The starting design is a 63-residue minibinder that lays two helices against its target, a PqqD family protein, pairs a short strand with a target strand, and trails an arginine-rich tail across the target's helices. All structures and outcomes here are predictions, and none rests on a binding measurement.

Target sequence: MSSLEPGTVFALHENTSFQPLGDGEGGVLLDITSGQLFTCNDTTAAFLAAVDGERDFAGILVELEKVFEVEAAVLRDDMAVLADQLASEGLIVRNP

Starting binder: SKEFTPARQEKIREVLEAALPELKAEAVRAGMSEDEARQFIEGILARIPEIPIIARGRDRRKQ

Predicted structure:
């Protein structure tokens, strides 16, 4: 079970560029500092599209419920795991 | 894991090329000159066949 607070705000790291591919193809992430290029799946791309540096985790979940067919608690747990993974990779930051 | 095919590589290239003005602006804000930013982006495009996959959310999208 995730320990993320509902009020946690996420933003892309300042050196991260996110480019969605569309059509369920996920997205591409670029670290401007290192030149590393990464791909991500459609679910990750949807999460990142909802991240704007102002919206908190609860607000992100509201947006994702519009596009995902899953119970709210399951979505929350899935997205908490995903957010931890993205933060551990240095792609997003908490409470900027 | 989605297969990393030549078609997906080309899609990634198309998206990055369409975003070049934005990517260059981001690189310049990070401290690069215009020429450095251009060379940096071209280097990235050359590395598309080697892209690792990161963080994978569970597939929950509505049909």
């Amino acid at each position: 079970m995730s320990s993320l607070e509902p009020g946690t705000v996420f933003a892309l790291h300042e050196n991260t560029s996110f480019q969605p591919l569309g059509d369920g193809e996920g997205g591409v992430l670029l670290d401007i500092t290192s030149g590393q290029l990464f791909t991500c799946n459609d679910t990750t791309a949807a999460f990142l599209a909802a991240v704007d540096g102002e919206r908190d985790f609860a607000g992100i979940l509201v947006e994702l419920e519009k596009v995902f067919e899953v119970e709210a608690a399951v979505l929350r747990d899935d997205m908490a795991v995903l957010a931890d993974q993205l933060a551990s990779e240095g792609l997003i930051v908490r409470n900027p | 894991s989605k297969e990393f095919t030549p078609a997906r590589q080309e899609k990634i290239r198309e998206v990055l090329e369409a975003a070049l003005p934005e990517l260059k602006a981001e690189a310049v804000r990070a401290g690069m000159s215009e020429d450095e930013a251009r060379q940096f982006i071209e280097g990235i495009l050359a590395r598309i066949p080697e892209i690792p996959i990161i963080a994978r959310g569970r597939d929950r999208r509505k049909q």

The binder's helices cover a nonpolar patch formed by target L21, V28, L30, I32 and L37. Its strand makes backbone hydrogen bonds with target T39, and its tail forms salt bridges with target D42 and D78. Each round makes changes to the template, meaning the best binder so far.

## Round 1: E22S and I51L

Binder E22, in the first helix, grazes target Q19, while I51, in the loop before the binder's strand, rests against target L37, F38 and T39. With E22S and I51L, predicted binding is essentially unchanged, and the template stays. S22 has no lasting contact, and L51 keeps only target L37, suggesting that the wider contacts of isoleucine bring little net benefit.

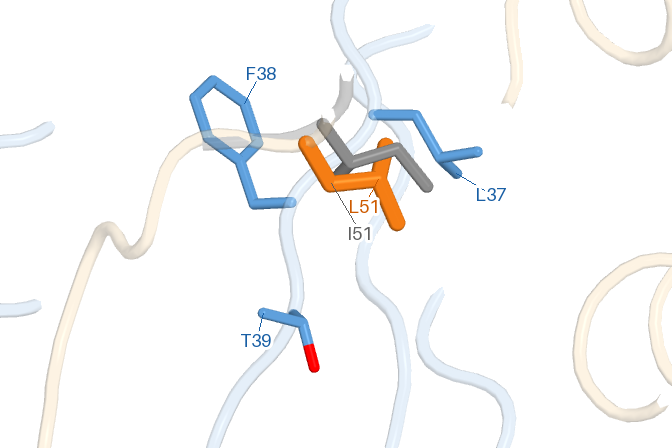
I51L beside target L37, F38 and T39, with the old side chain gray, the new one orange and target residues blue. Only one of the repeated predictions is pictured each time, with dashes for its possible hydrogen bonds; a bond that most other predictions lack is treated as absent in the text.

## Round 2: R47K

In the binder's second helix, R47 donates a hydrogen bond to the backbone of target G35. R47K scores about level with the template and is not kept. Lysine preserves the charge but finds no stable partner, so that hydrogen bond probably contributes little.

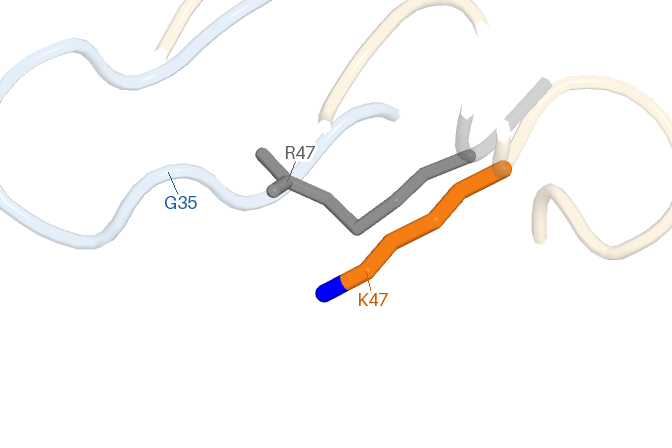
R47K near target G35.

## Round 3: I51A

I51A trims the binder side chain that lies against target L37, F38 and T39 to a methyl group. The variant scores far above the template and replaces it. Alanine touches only target L37, while elsewhere binder A27 gains target I32, and binder I54 trades target L29 for L86. A small residue may let the neighboring strand settle more comfortably, though the contacts alone do not explain so large a gain.

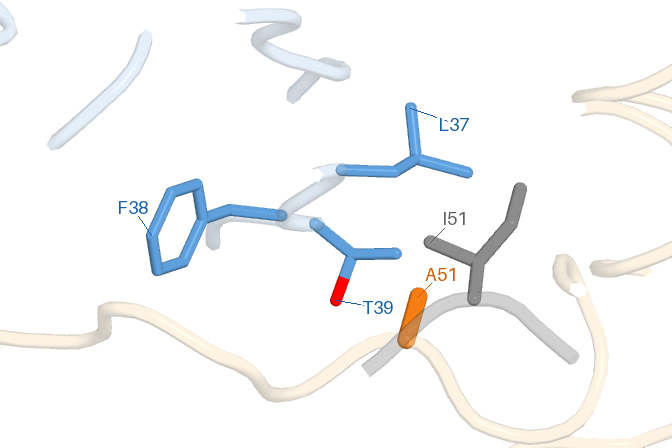
I51A with target L37, F38 and T39.

## Round 4: F40Y and I54V

Binder F40, in the second helix, covers target I32, S34 and G35. On the binder's strand, I54 touches target F38 and L86 and pairs its backbone with target T39 and N41. Together, F40Y and I54V are computed to be strongly unfavorable and are dropped. Y40 adds hydrogen bonds to the target backbone, while V54 reaches target L91 but loses L86 and the N41 bond. Either a poorer fit of valine or the cost of burying a hydroxyl could be responsible.

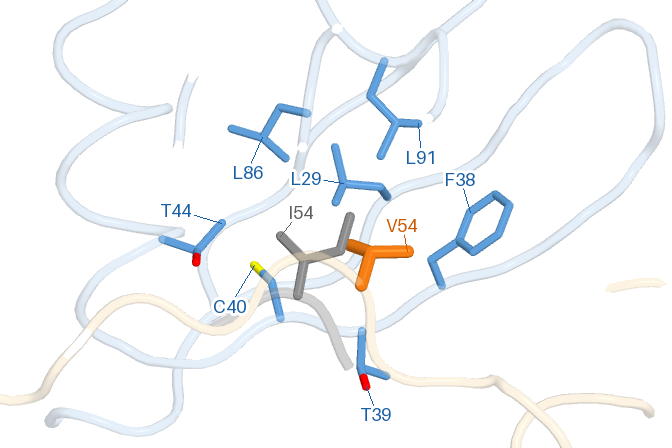
I54V among target L29, F38, T39, C40, T44, L86 and L91.

## Round 5: M32I and I54V

Here I54V comes with M32I, at a binder loop position that only brushes the target's I32. Predicted binding is sharply reduced, and the template holds. The new isoleucine remains marginal, and V54 again loses target L86 and the backbone bond to N41. Although never tested alone, the shared valine is the likely cause, perhaps because it is too short to fill the space between target F38 and L86.

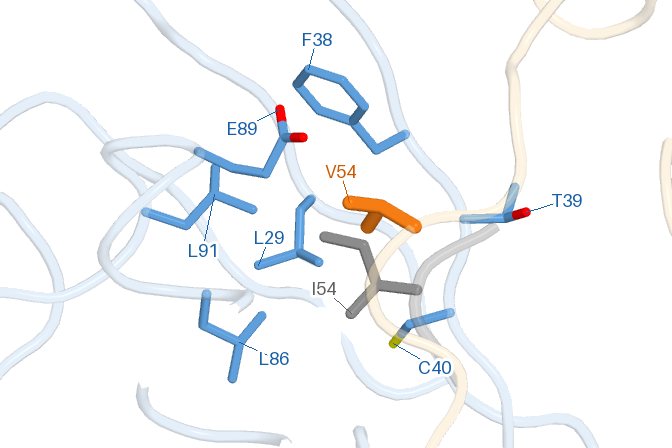
I54V among target L29, F38, T39, C40, L86, E89 and L91.

## Round 6: E26M and P52K

E26, in the binder's first helix, leans on target I32, and P52, in its strand, touches target F38 and bonds to the T39 backbone. E26M with P52K is more likely to bind, by the model, and becomes the template. M26 spreads across target N15, T16, S17 and I32. K52 adds contact with target Q36 and a backbone hydrogen bond to L37. Both may help: methionine suits a nonpolar neighbor, and replacing proline supplies a backbone NH for strand pairing.

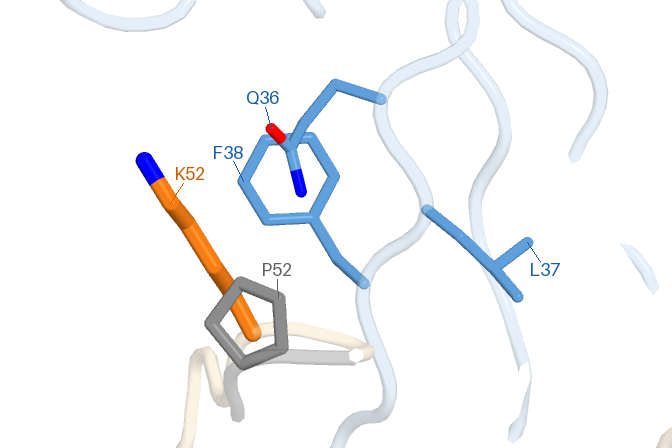
P52K alongside target Q36, L37 and F38.

## Round 7: K52M and R61I

Binder K52 lies along target Q36 and F38, while the tail's R61 forms a salt bridge with target D42 and touches V67 and F68. The pair K52M and R61I scores far below the template and is set aside. M52 preserves the strand pairing but loses target Q36, and I61 puts a hydrocarbon against target D42. Leaving that acid without its partner plausibly accounts for part of the loss.

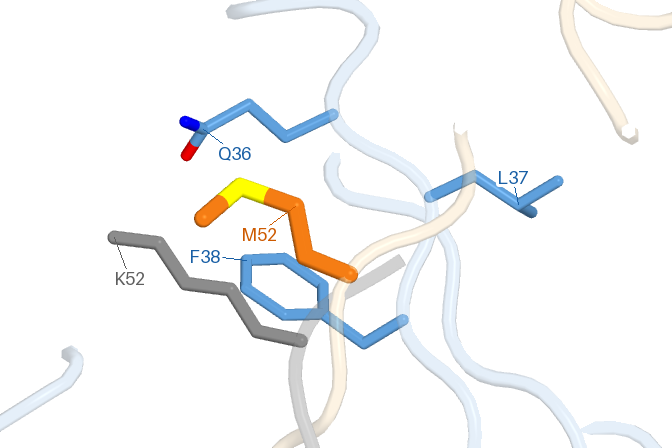
K52M alongside target Q36, L37 and F38.

## Round 8: V15Y and R56H

V15, in the binder's first helix, meets target Q19 and L21. In the tail, R56 stretches over target M79, V81 and L82 and pairs with the charge of D78. V15Y and R56H together reduce predicted binding, so neither is kept. H56 gives up the salt bridge and gains a hydrogen bond to target Q85. Y15 keeps valine's partners, but binder K11 and I12 lose target L21, hinting that the ring crowds this patch.

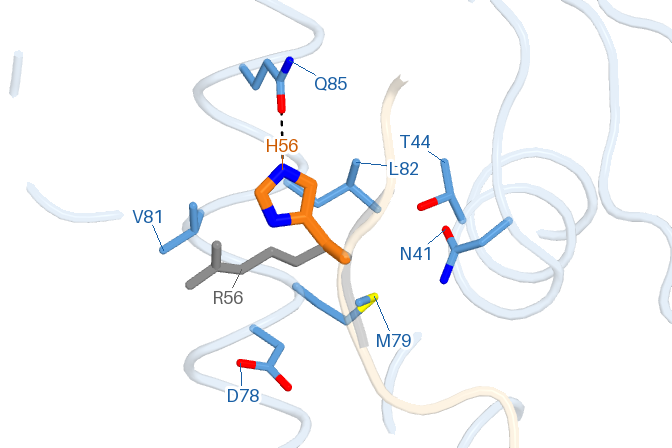
R56H with target N41, T44, D78, M79, V81, L82 and Q85.

## Round 9: R61V

R61V alone replaces the binder arginine that engages target D42, V67 and F68. The change is computed to be unfavorable, and the template is retained. Valine has no salt bridge and only skims target V67, F68 and E69. This isolates position 61 and, in agreement with round 7, suggests that it needs reach and positive charge.

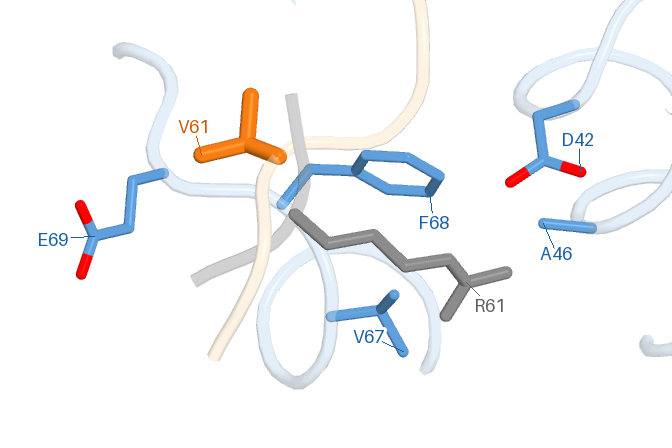
R61V near target D42, A46, V67, F68 and E69.

## Round 10: V15I and A27S

In the binder's first helix, V15 contacts target Q19 and L21, and A27 contacts target I32. V15I with A27S makes no clear difference to predicted binding and is not carried forward. I15 holds the same partners, while S27 only grazes its own. Isoleucine is probably similar enough to valine to do the same job.

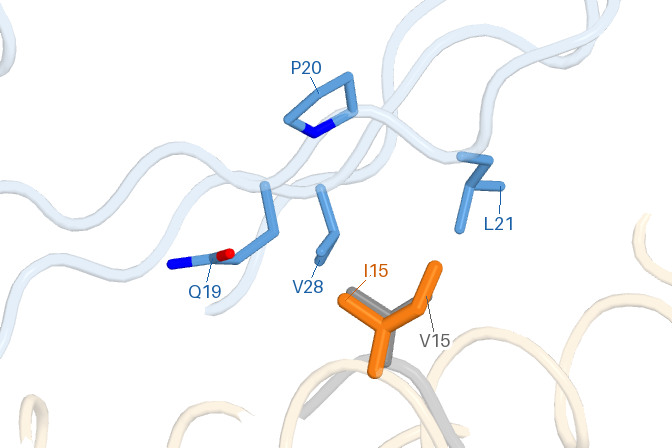
V15I with target Q19, P20, L21 and V28.

## Round 11: F40D and R47Y

F40D and R47Y alter the binder's second helix, where F40 covers target I32, S34 and G35, and R47 now just brushes target G35. By the model, this variant is less likely to bind, and it is discarded. Neither new residue keeps a lasting contact. Since losing the R47 contact costs little in round 2, the likelier cause is swapping an aromatic ring for a short, charged group beside target I32.

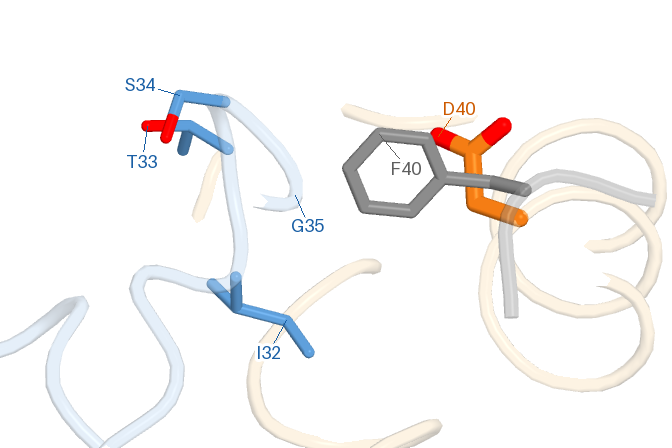
F40D beside target I32, T33, S34 and G35.

## Round 12: K2Y and I12T

K2, near the binder's N terminus, has no regular partner, while I12, in its first helix, sits against target L21 and V28. Predicted binding improves with K2Y and I12T, and both enter the template. Y2 lies across target T39, C40 and N41, hydrogen bonding to T39 and the C40 backbone. T12 keeps only target V28. The added tyrosine contacts are a plausible source of the gain, but the two changes are not separated here.

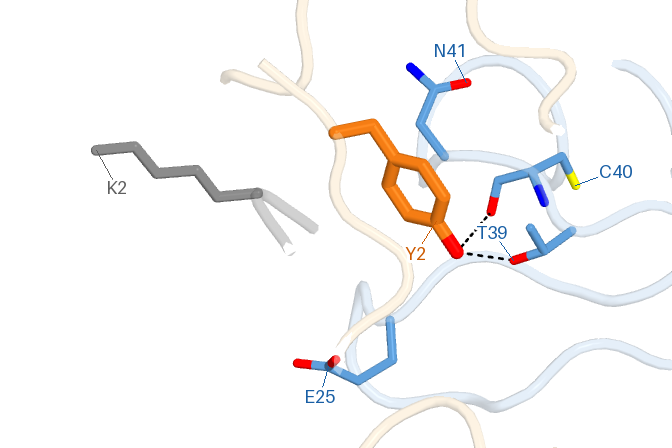
K2Y with target E25, T39, C40 and N41.

## Round 13: A51Y

Binder A51 now touches target L37, F38 and T39, and A51Y puts a large ring in its place. The variant scores below the template, so alanine stays. Y51 misses target F38, and binder L16, A19 and I53 lose contacts too. With isoleucine, leucine and tyrosine all trailing alanine, this position appears to have little room.

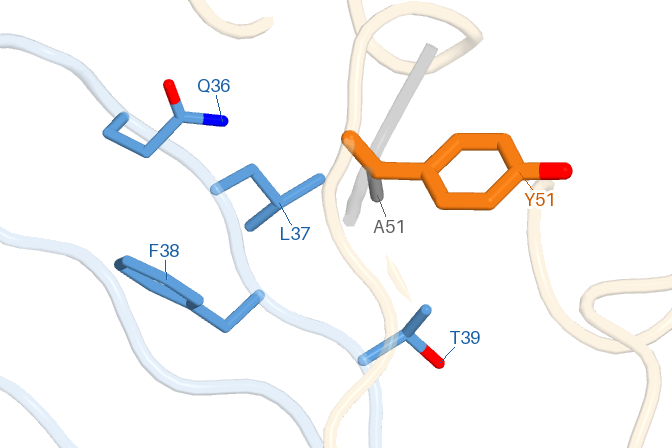
A51Y against target Q36, L37, F38 and T39.

## Round 14: T12V and I44V

Binder T12 touches target V28, and I44, in the second helix, rests on target L30, G35 and L37. T12V with I44V is computed to be about neutral, leaving the template in place. V12 regains target L21, while V44 loses target G35. Both positions seem to tolerate these similar branched side chains, though small opposing effects could cancel.

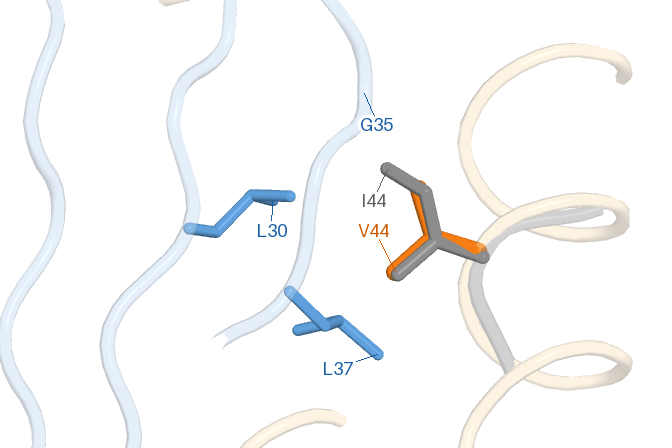
I44V with target L30, G35 and L37.

## Round 15: I44V and R56P

I44V is now paired with R56P. In the template, binder R56 touches target V81 and L82, hydrogen bonds to Q85, and bonds through its backbone to N41 and T44. The variant scores roughly even with the template and is not adopted. V44 again loses target G35, and P56 retains only the contacts with target V81 and L82. Arginine thus looks dispensable here, which casts suspicion on V15Y in round 8 without clearing histidine.

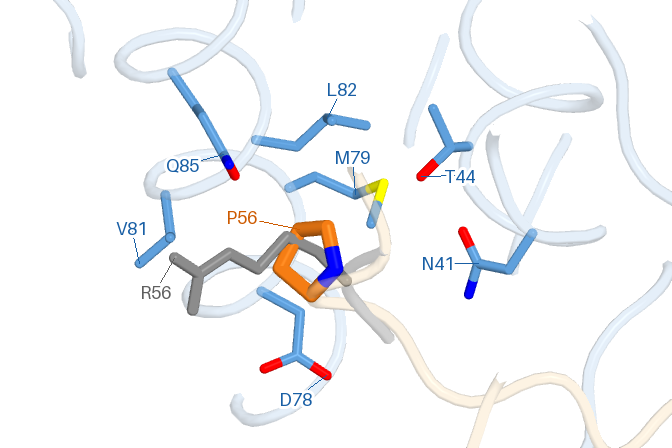
R56P with target N41, T44, D78, M79, V81, L82 and Q85.

## Round 16: A55D and R58P

In the binder's tail, A55 touches target N41, and the backbone of R58 bonds to target T43. After A55D and R58P, predicted binding is much the same, and the template stands. D55 adds a hydrogen bond to target N41, and P58 keeps the T43 bond while reaching target V70. These gains may be offset as binder I54 loses target Q85 and L86.

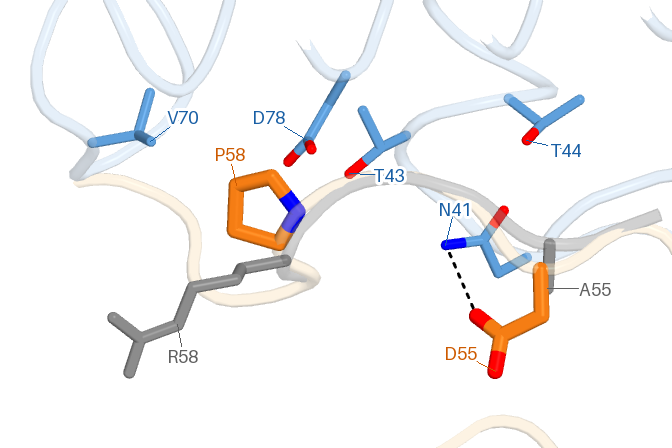
R58P and A55D with target N41, T43, T44, V70 and D78.

## Round 17: R38E and R58F

Binder R38, in the second helix, has no persistent target contact, and R58 holds target T43 through its backbone. R38E with R58F is about as likely to bind as the template, by the model, and is not kept. E38 stays out of the interface and F58 preserves the backbone bond, so neither side chain seems to matter much.

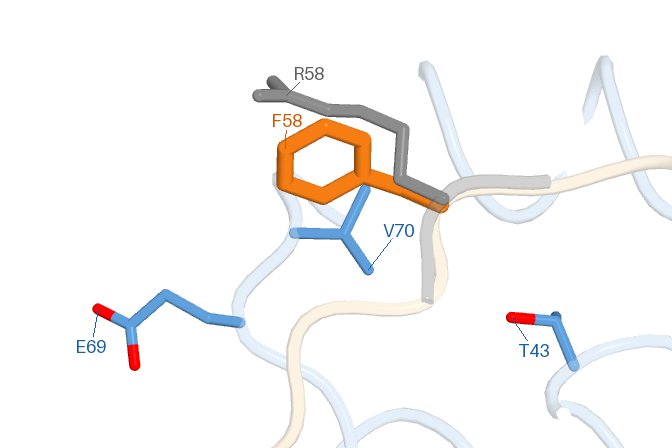
R58F near target T43, E69 and V70.

## What the predictions favor

The best design of the series is the round 12 template, which carries K2Y, I12T, E26M, I51A and P52K. It scores far above the start, and its interface is predicted with confidence.

Final binder: SYEFTPARQEKTREVLEAALPELKAMAVRAGMSEDEARQFIEGILARIPEAKIIARGRDRRKQ

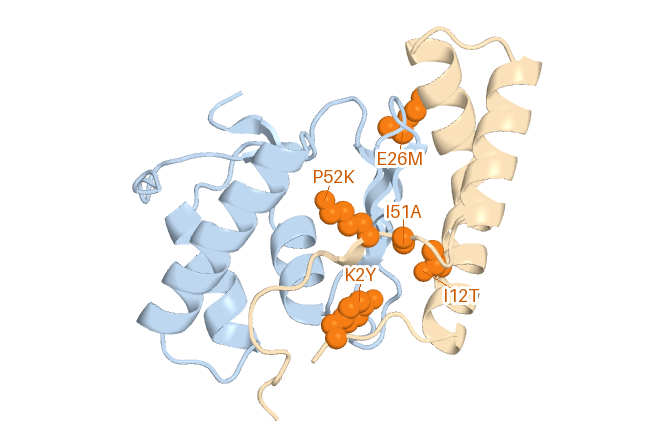
The whole final complex, with the target pale blue, the binder pale orange and side chains that differ from the start as orange spheres.

The predictions favor a binder strand that pairs closely with target L37 through T39. The clearest preference is for a small residue, alanine, at binder position 51. Paired changes also point to a backbone NH at 52, where lysine's side chain can also reach target E89, and to isoleucine at 54.

Around that strand, the favored binder has nonpolar M26 and F40 against target I32, and Y2 offering a ring and hydrogen bonds to target T39 and C40, although this evidence also comes from pairs. In the tail, a long, positive side chain at 61 is preferred opposite target D42. Binder positions 38, 55, 56 and 58 appear more permissive, and 12, 15 and 44 accept modest branched residues.

The model disfavors bulk at binder position 51 and a short hydrophobic residue at 61. With less certainty, it also argues against valine at 54, aspartate at 40 and a large ring at 15.